Interviewer: The target is the protein component of ribonuclease P from Eubacteriales: MPTYEKLKRNIDFTRVYRRGQHYSGRYLVLHAFKRREKERDALPRVGFAVAKKTRSSVERNRMKRLLREVFRLSELQLLPGNDIIVTARWQDQEPDQKTLGKELLYLLRKMELTKEA

The starting binder is an antibody Fv: VH: EVQLVQSGAEVKKPGSSVKVSCKASGGSSKKYIISWVRQAPGQGLEWMGGIIVYFDVTNYAQKFQGRVTITADESTSTAYMELSSLRSEDTAVYYCARSPSRKSEDHSWGQGTLVTVSS VL: NFMLTQPHSVSESPGKTVTISCTRSSGRIGDFNVYWYQQRPGSAPTTVIYRSSNRQSGVPDRFSGSIDSSSNSASLTISGLKTEDEADYYCQSGNFLRGGLVFGGGTKLTVL

The predicted pose of the binder on its target:
């Protein structure tokens, strides 16, 4: 069974960016929005994005795939009722999966978004 | 099934340090937590800290912050706990425990390591 | 920053059902996983329940874990008590990445 759902709609991304909180690391930016009380037990939703829109569609899709794999390998249980966006912001040197995972865990800790590691 | 084997019992003087090892065999998860838990004679279980081995991310109980260091060597599947500035009240059995993230894998405990601190 | 409170001891006869509570002092217990461990005299602990309600392999289905949001507590329920169930039982919960994990004080189960 999945531990989160995909964040799909542009309006949901916009709401997280406008009304949520964020923390930035060296390679990642994490945005999070806590949904209304009646949705607080619903599965968390996770979206993946790439900063710097000048990259090609192929390159952006590859970067998103890397983020999804790192997130999957983290195997974390996220607090319900949250919408989360993970944004890749590296430019020249791509970090490895362990480096990205360590930063992801750090950002999730800062934003208090995990049930357990 | 994952088995955790800890290093042997130790007798230490006050003010010294002890380093206990915990070697894992088996298991297929890449990501798991190794926790260190102690139990003084006649007392309950007390969480000291732990490490997410794959990412090398640690956290410590506030009581032990500054005295405990937890490390792991992924290549040998061995975790370590070092407790410094030992006092008589640190006499306890020290356990390691492995908590995999996948539901299909069992949680495991080591056999325990008795550390006796006496003059 | 929170405590997990368990009854110090419980006792019950073979064949009966016992429930051991684990009450969280602050924050919502349902926001975090709860673990239950069994420790027989002279032995290392073993895991009975992980992630609040899942039985470890080899644990009989007469052991179950649950969460009650209204009392902010977790419970371990053992039905069909057997003499080999006599042990100390500990709950554990918390957030590894932020405040760390916390054990309850433990409950001594006596089967009379």
């Amino acid at each position: 069974m999945p531990t989160y759902e995909k964040l799909k709609r542009n309006i949901d991304f916009t709401r997280v960016y406008r009304r949520g909180q964020h923390y930035s690391g060296r390679y990642l930016v994490l945005h999070a929005f806590k949904r209304r009380e009646k949705e607080r037990d619903a599965l968390p939703r996770v979206g993946f994005a790439v900063a710097k829109k000048t990259r090609s569609s192929v390159e952006r899709n590859r970067m998103k795939r890397l983020l999804r794999e790192v997130f999957r390998l983290s195997e974390l249980q996220l607090l319900p009722g949250n919408d989360i966006i993970v944004t890749a912001r590296w430019q020249d040197q791509e970090p490895d999966q362990k480096t990205l995972g360590k930063e992801l865990l750090y950002l999730l800790r800062k934003m208090e978004l995990t049930k357990e590691a | 099934e994952v088995q955790l084997v800890q290093s042997g019992a130790e007798v230490k003087k006050p003010g010294s340090s002890v380093k206990v090892s915990c070697k894992a065999s088996g298991g297929s998860s890449k990501k798991y937590i190794i926790s260190w838990v102690r139990q003084a004679p006649g007392q309950g279980l007390e969480w000291m800290g732990g490490i997410i081995v794959y990412f090398d991310v640690t956290n410590y109980a506030q009581k032990f912050q500054g005295r405990v260091t937890i490390t792991a060597d992924e290549s040998t599947s061995t975790a370590y706990m070092e407790l410094s500035s030992l006092r008589s009240e640190d006499t306890a059995v020290y356990y390691c425990a492995r908590s995999p993230s996948r539901k299909s894998e069992d949680h495991s405990w080591g056999q325990g390591t008795l550390v006796t601190v006496s003059s | 920053n929170f405590m997990l409170t368990q009854p110090h001891s419980v006792s019950e006869s073979p064949g009966k059902t016992v429930t051991i509570s684990c009450t969280r002092s602050s924050g919502r217990i349902g926001d975090f996983n709860v673990y239950w461990y069994q420790q027989r005299p002279g032995s290392a602990p073993t895991t009975v329940i992980y992630r609040s309600s899942n039985r470890q392999s080899g644990v009989p289905d007469r052991f179950s874990g649950s969460i009650d949001s209204s009392s902010n507590s977790a419970s371990l329920t053992i039905s069909g008590l057997k003499t080999e169930d006599e042990a100390d039982y500990y709950c554990q919960s918390g957030n590894f990445l932020r405040g760390g994990l916390v054990f309850g004080g433990g409950t001594k189960l006596t089967v009379l």

Where do they meet?

Designer: The site spans helical target residues, including L73, S74, K98, K102, L105 and R109, and loops around R40, E75 and E112 to E116. Binder residues are marked HC or LC for heavy or light chain, numbered sequentially along each. All structures and binding changes here are computed rather than measured.

Interviewer: Does the binder attach better with HC Y54->W and HC F55->L?

Designer: No, it is predicted to attach far less well. Originally, both rings rest against target K98, and HC F55 also reaches S74, G101 and L105. The variant has no reliable pose, so its contacts are unknown and neither replacement can be singled out. The starting design remains the baseline.

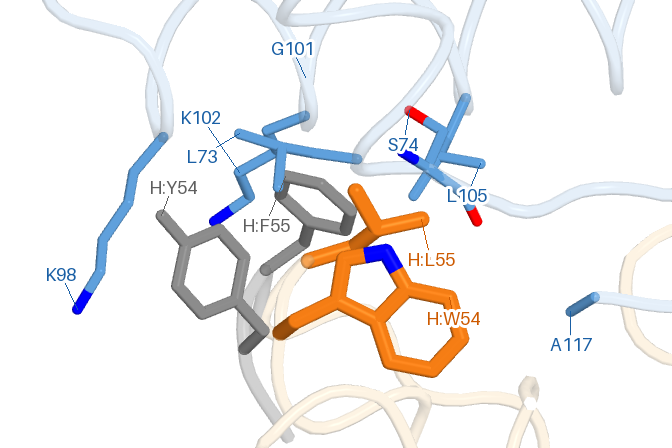
HC Y54->W and HC F55->L are overlaid on the earlier pose near target S74, K98 and L105, with old side chains gray, new ones orange and target residues blue. The close-ups each come from a single predicted structure, whose polar contacts are dashed; the discussion ignores those that don't recur across predictions.

Interviewer: What happens to binding with HC R102->L and LC R98->Q?

Designer: It improves in the prediction. HC L102 still lies against target E75 and adds a backbone hydrogen bond to it. LC Q98 gives up a salt bridge to target E112 but stays in contact, meets R109 and hydrogen-bonds to T114. Neutral glutamine may suit the positive R109 better, though either replacement could supply the gain. Both enter the baseline.

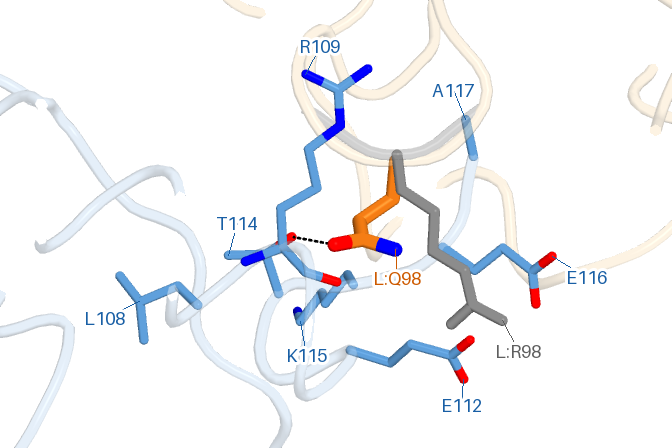
LC R98->Q is shown in the new pose near target R109, E112 and T114.

Interviewer: Tell me what LC N95->G with LC Q98->F does to affinity.

Designer: It lowers predicted affinity. LC N95 hydrogen-bonds to target T114 and the K115 backbone, whereas glycine only grazes that loop. LC F98 touches T114 but loses glutamine's hydrogen bond and its contacts with R109 and E112. This loop seems to favor polar partners, and the baseline stands.

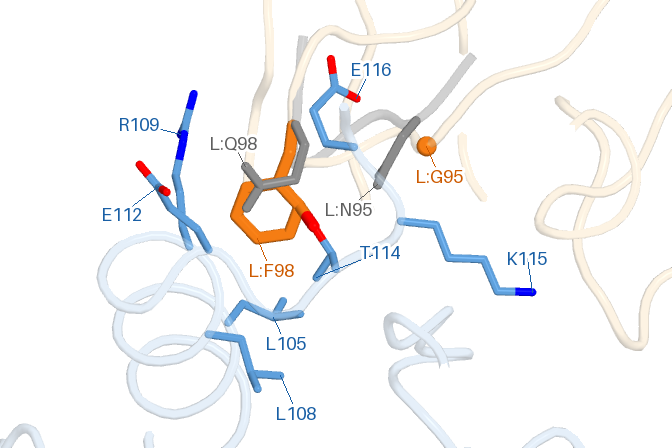
LC N95->G and LC Q98->F appear beside target R109, E112, T114 and K115.

Interviewer: Does it attach better after LC F32->Y?

Designer: No, it is expected to attach about as before. Tyrosine keeps the ring against target K115 and also reaches E116, without evident benefit. Phenylalanine stays.

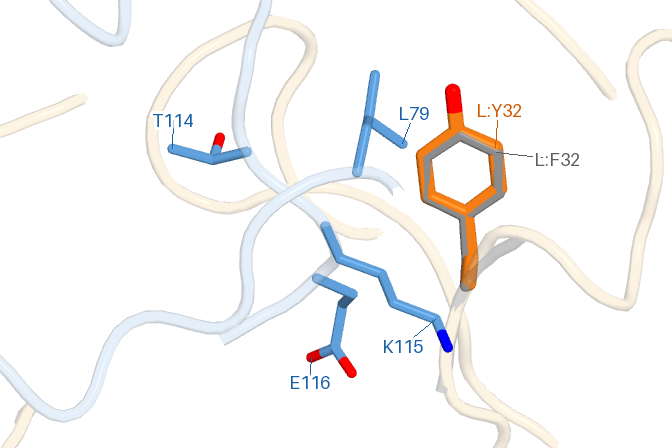
LC F32->Y is shown in the new pose beside target K115 and E116.

Interviewer: What happens if we go with HC K31->I?

Designer: Predicted binding improves. Both side chains lie against target L73, so the partner is unchanged. Isoleucine probably offers that leucine a better hydrophobic surface, with no charge to accommodate. This single replacement joins the baseline.

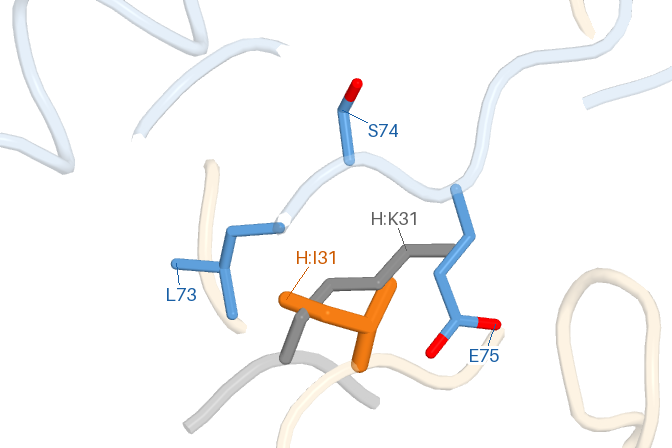
HC K31->I appears beside target L73, S74 and E75.

Interviewer: What do HC Y54->S and LC R28->Y do to affinity?

Designer: They lower it sharply in the model. In the baseline, HC Y54 hydrogen-bonds to target Q97 and leans on K98, while LC R28 forms a salt bridge with target D41, despite the nearby positive R40. Neither new residue holds a stable contact. The pose shifts, also breaking the bonds from HC D56 to target K102 and from HC E74 to target K98. Neither replacement is kept.

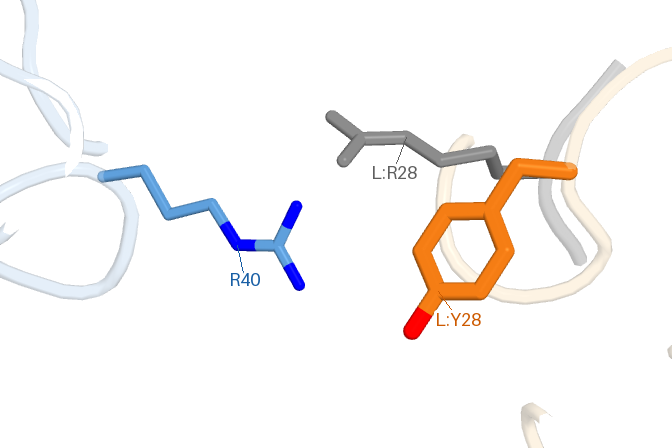
LC R28->Y is shown in the new pose near target R40.

Interviewer: Is attachment better with HC D56->A and HC S101->N?

Designer: No, it is predicted to be weaker. HC D56 makes a salt bridge and a backbone hydrogen bond with target K102, which alanine scarcely reaches. HC N101 preserves serine's hydrogen bond and packing with target E75. Losing the aspartate is therefore the likelier cause, although the pair cannot prove it. The baseline stays.

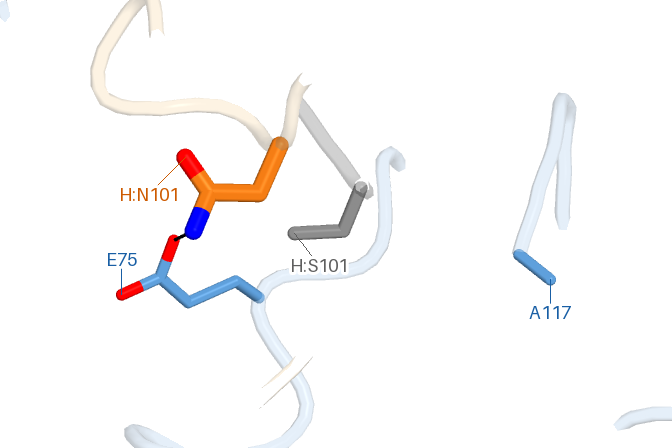
HC S101->N appears with target E75 and A117.

Interviewer: What happens to binding with HC Y54->D?

Designer: Modelled binding gets much weaker. The contacts with target Q97 and K98 disappear, and the binder takes a different pose, with aspartate near the likewise negative target E69. An acid might seem a natural partner for K98, but tyrosine's broad ring and reach apparently matter more. HC Y54 stays.

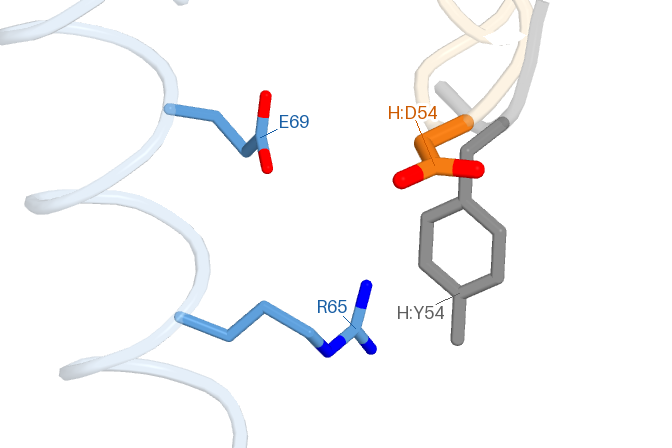
HC Y54->D is shown in the new pose near target R65 and E69.

Interviewer: Tell me what HC I52->F with HC K103->R does to affinity.

Designer: It raises predicted affinity. HC I52 only brushes target L105, while phenylalanine settles against both L105 and S74. HC R103 turns lysine's marginal contact with target E75 into a salt bridge, though near the positive R72. Elsewhere, HC I31, HC F55 and LC L97 gain packing with target E75, L73 and R109, respectively. Fuller packing and charge pairing may both contribute, and both replacements enter the baseline.

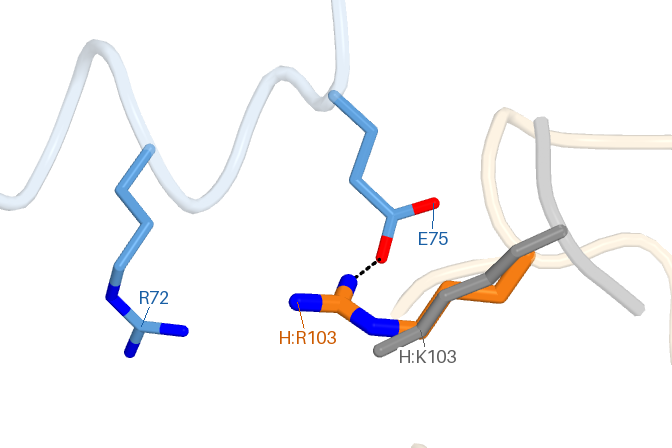
HC K103->R appears beside target R72 and E75.

Interviewer: Does it attach better after HC S28->T and HC F52->L?

Designer: No, it is expected to attach less well. HC position 28 has no lasting target contact either way. HC L52 loses target S74 and hardly reaches L105, much like the earlier isoleucine, suggesting that the ring fills space those smaller side chains cannot. The baseline holds.

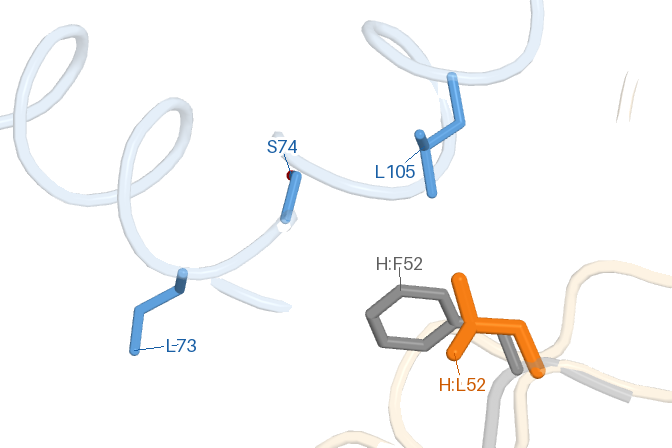
HC F52->L appears near target L73, S74 and L105.

Interviewer: What happens to binding with LC G30->S?

Designer: Nothing really; the prediction is roughly unchanged. Both residues only skim target K115, so the added hydroxyl finds no evident partner. Glycine stays.

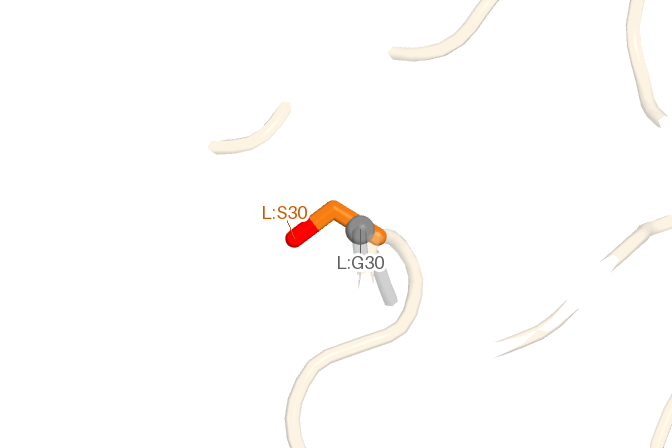
LC G30->S is shown with no target residue close enough to draw.

Interviewer: What does HC S101->G do to affinity?

Designer: It leaves computed affinity about the same. Serine's hydrogen bond to target E75 goes, while HC V57 gains contact with target Y106. That may compensate, or the bond may matter little. The baseline keeps serine.

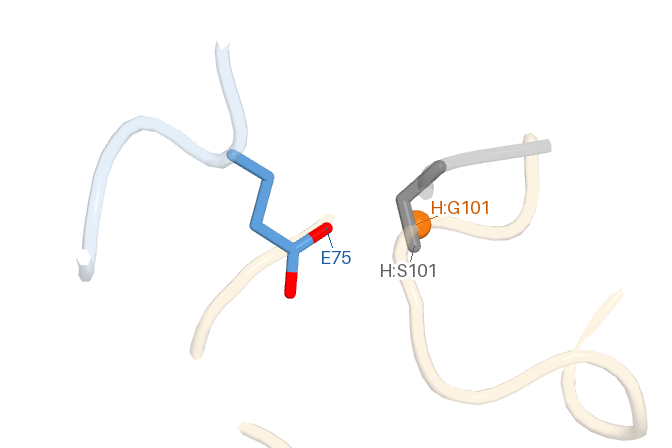
HC S101->G appears beside target E75.

Interviewer: Does combining HC S101->G with LC F32->Y make it attach better?

Designer: No, predicted attachment is about as before. Glycine again loses the bond to target E75, and the LC ring's packing against target K115 fades to light contact with K115 and E116. HC L102 picks up target L76. These individually neutral replacements are neutral together too, and neither is kept.

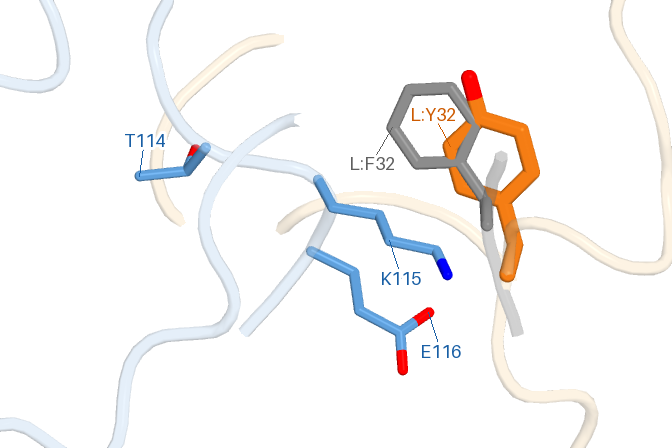
LC F32->Y appears near target T114, K115 and E116.

Interviewer: What happens with LC F32->Y and LC S52->D?

Designer: Expected binding is roughly unchanged. Tyrosine touches target K115 more lightly than phenylalanine, and LC position 52 has no consistent target contact before or after. LC R28 no longer sits close to the like charge of target R40, but no net benefit follows. The baseline stands.

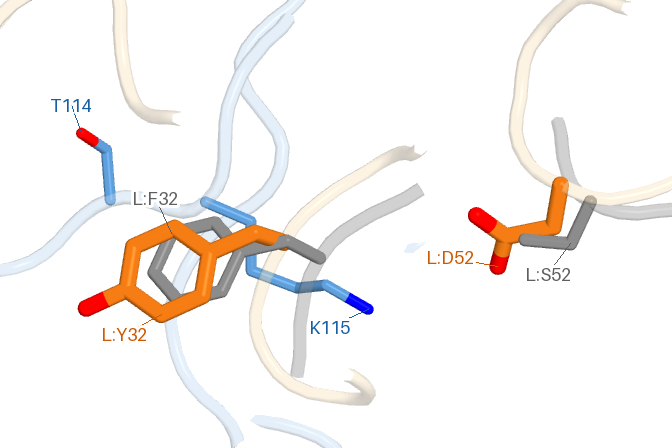
LC F32->Y and LC S52->D are shown with target T114 and K115.

Interviewer: Which design comes out best overall?

Designer: The one carrying HC K31->I, HC I52->F, HC R102->L, HC K103->R and LC R98->Q. It has a confidently modelled interface and is predicted to bind far better than the start: VH: EVQLVQSGAEVKKPGSSVKVSCKASGGSSKIYIISWVRQAPGQGLEWMGGIFVYFDVTNYAQKFQGRVTITADESTSTAYMELSSLRSEDTAVYYCARSPSLRSEDHSWGQGTLVTVSS VL: NFMLTQPHSVSESPGKTVTISCTRSSGRIGDFNVYWYQQRPGSAPTTVIYRSSNRQSGVPDRFSGSIDSSSNSASLTISGLKTEDEADYYCQSGNFLQGGLVFGGGTKLTVL

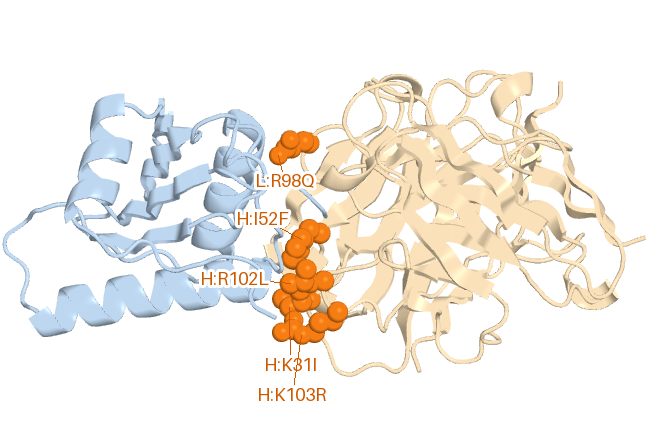
The final complex shows the target in pale blue and the binder in pale orange, with side chains that differ from the start as orange spheres.

Interviewer: What does this target want from a binder?

Designer: The predictions favor hydrophobic and aromatic side chains against its helices: HC I31 on target L73, HC F52 and HC F55 on S74 and L105, and HC Y54 at Q97 and K98. Alongside them, the acids HC D56 and HC E74 pair with target K102 and K98.

On the loops, they favor polar contacts. Target E75 takes a salt bridge from HC R103, with HC L102 packed alongside. Target T114 takes hydrogen bonds from the amides LC N95 and LC Q98, while LC L97 spans target L105, R109 and T114. Among the gains, only HC I31 is isolated; the others come in pairs.

The predictions argue against aspartate at HC 54 and, from paired replacements, against otherwise disturbing the rings at HC 52, 54 and 55, removing the HC 56 acid, or losing both LC amides. The replacements at LC 30, 32 and 52, and glycine at HC 101, make little predicted difference.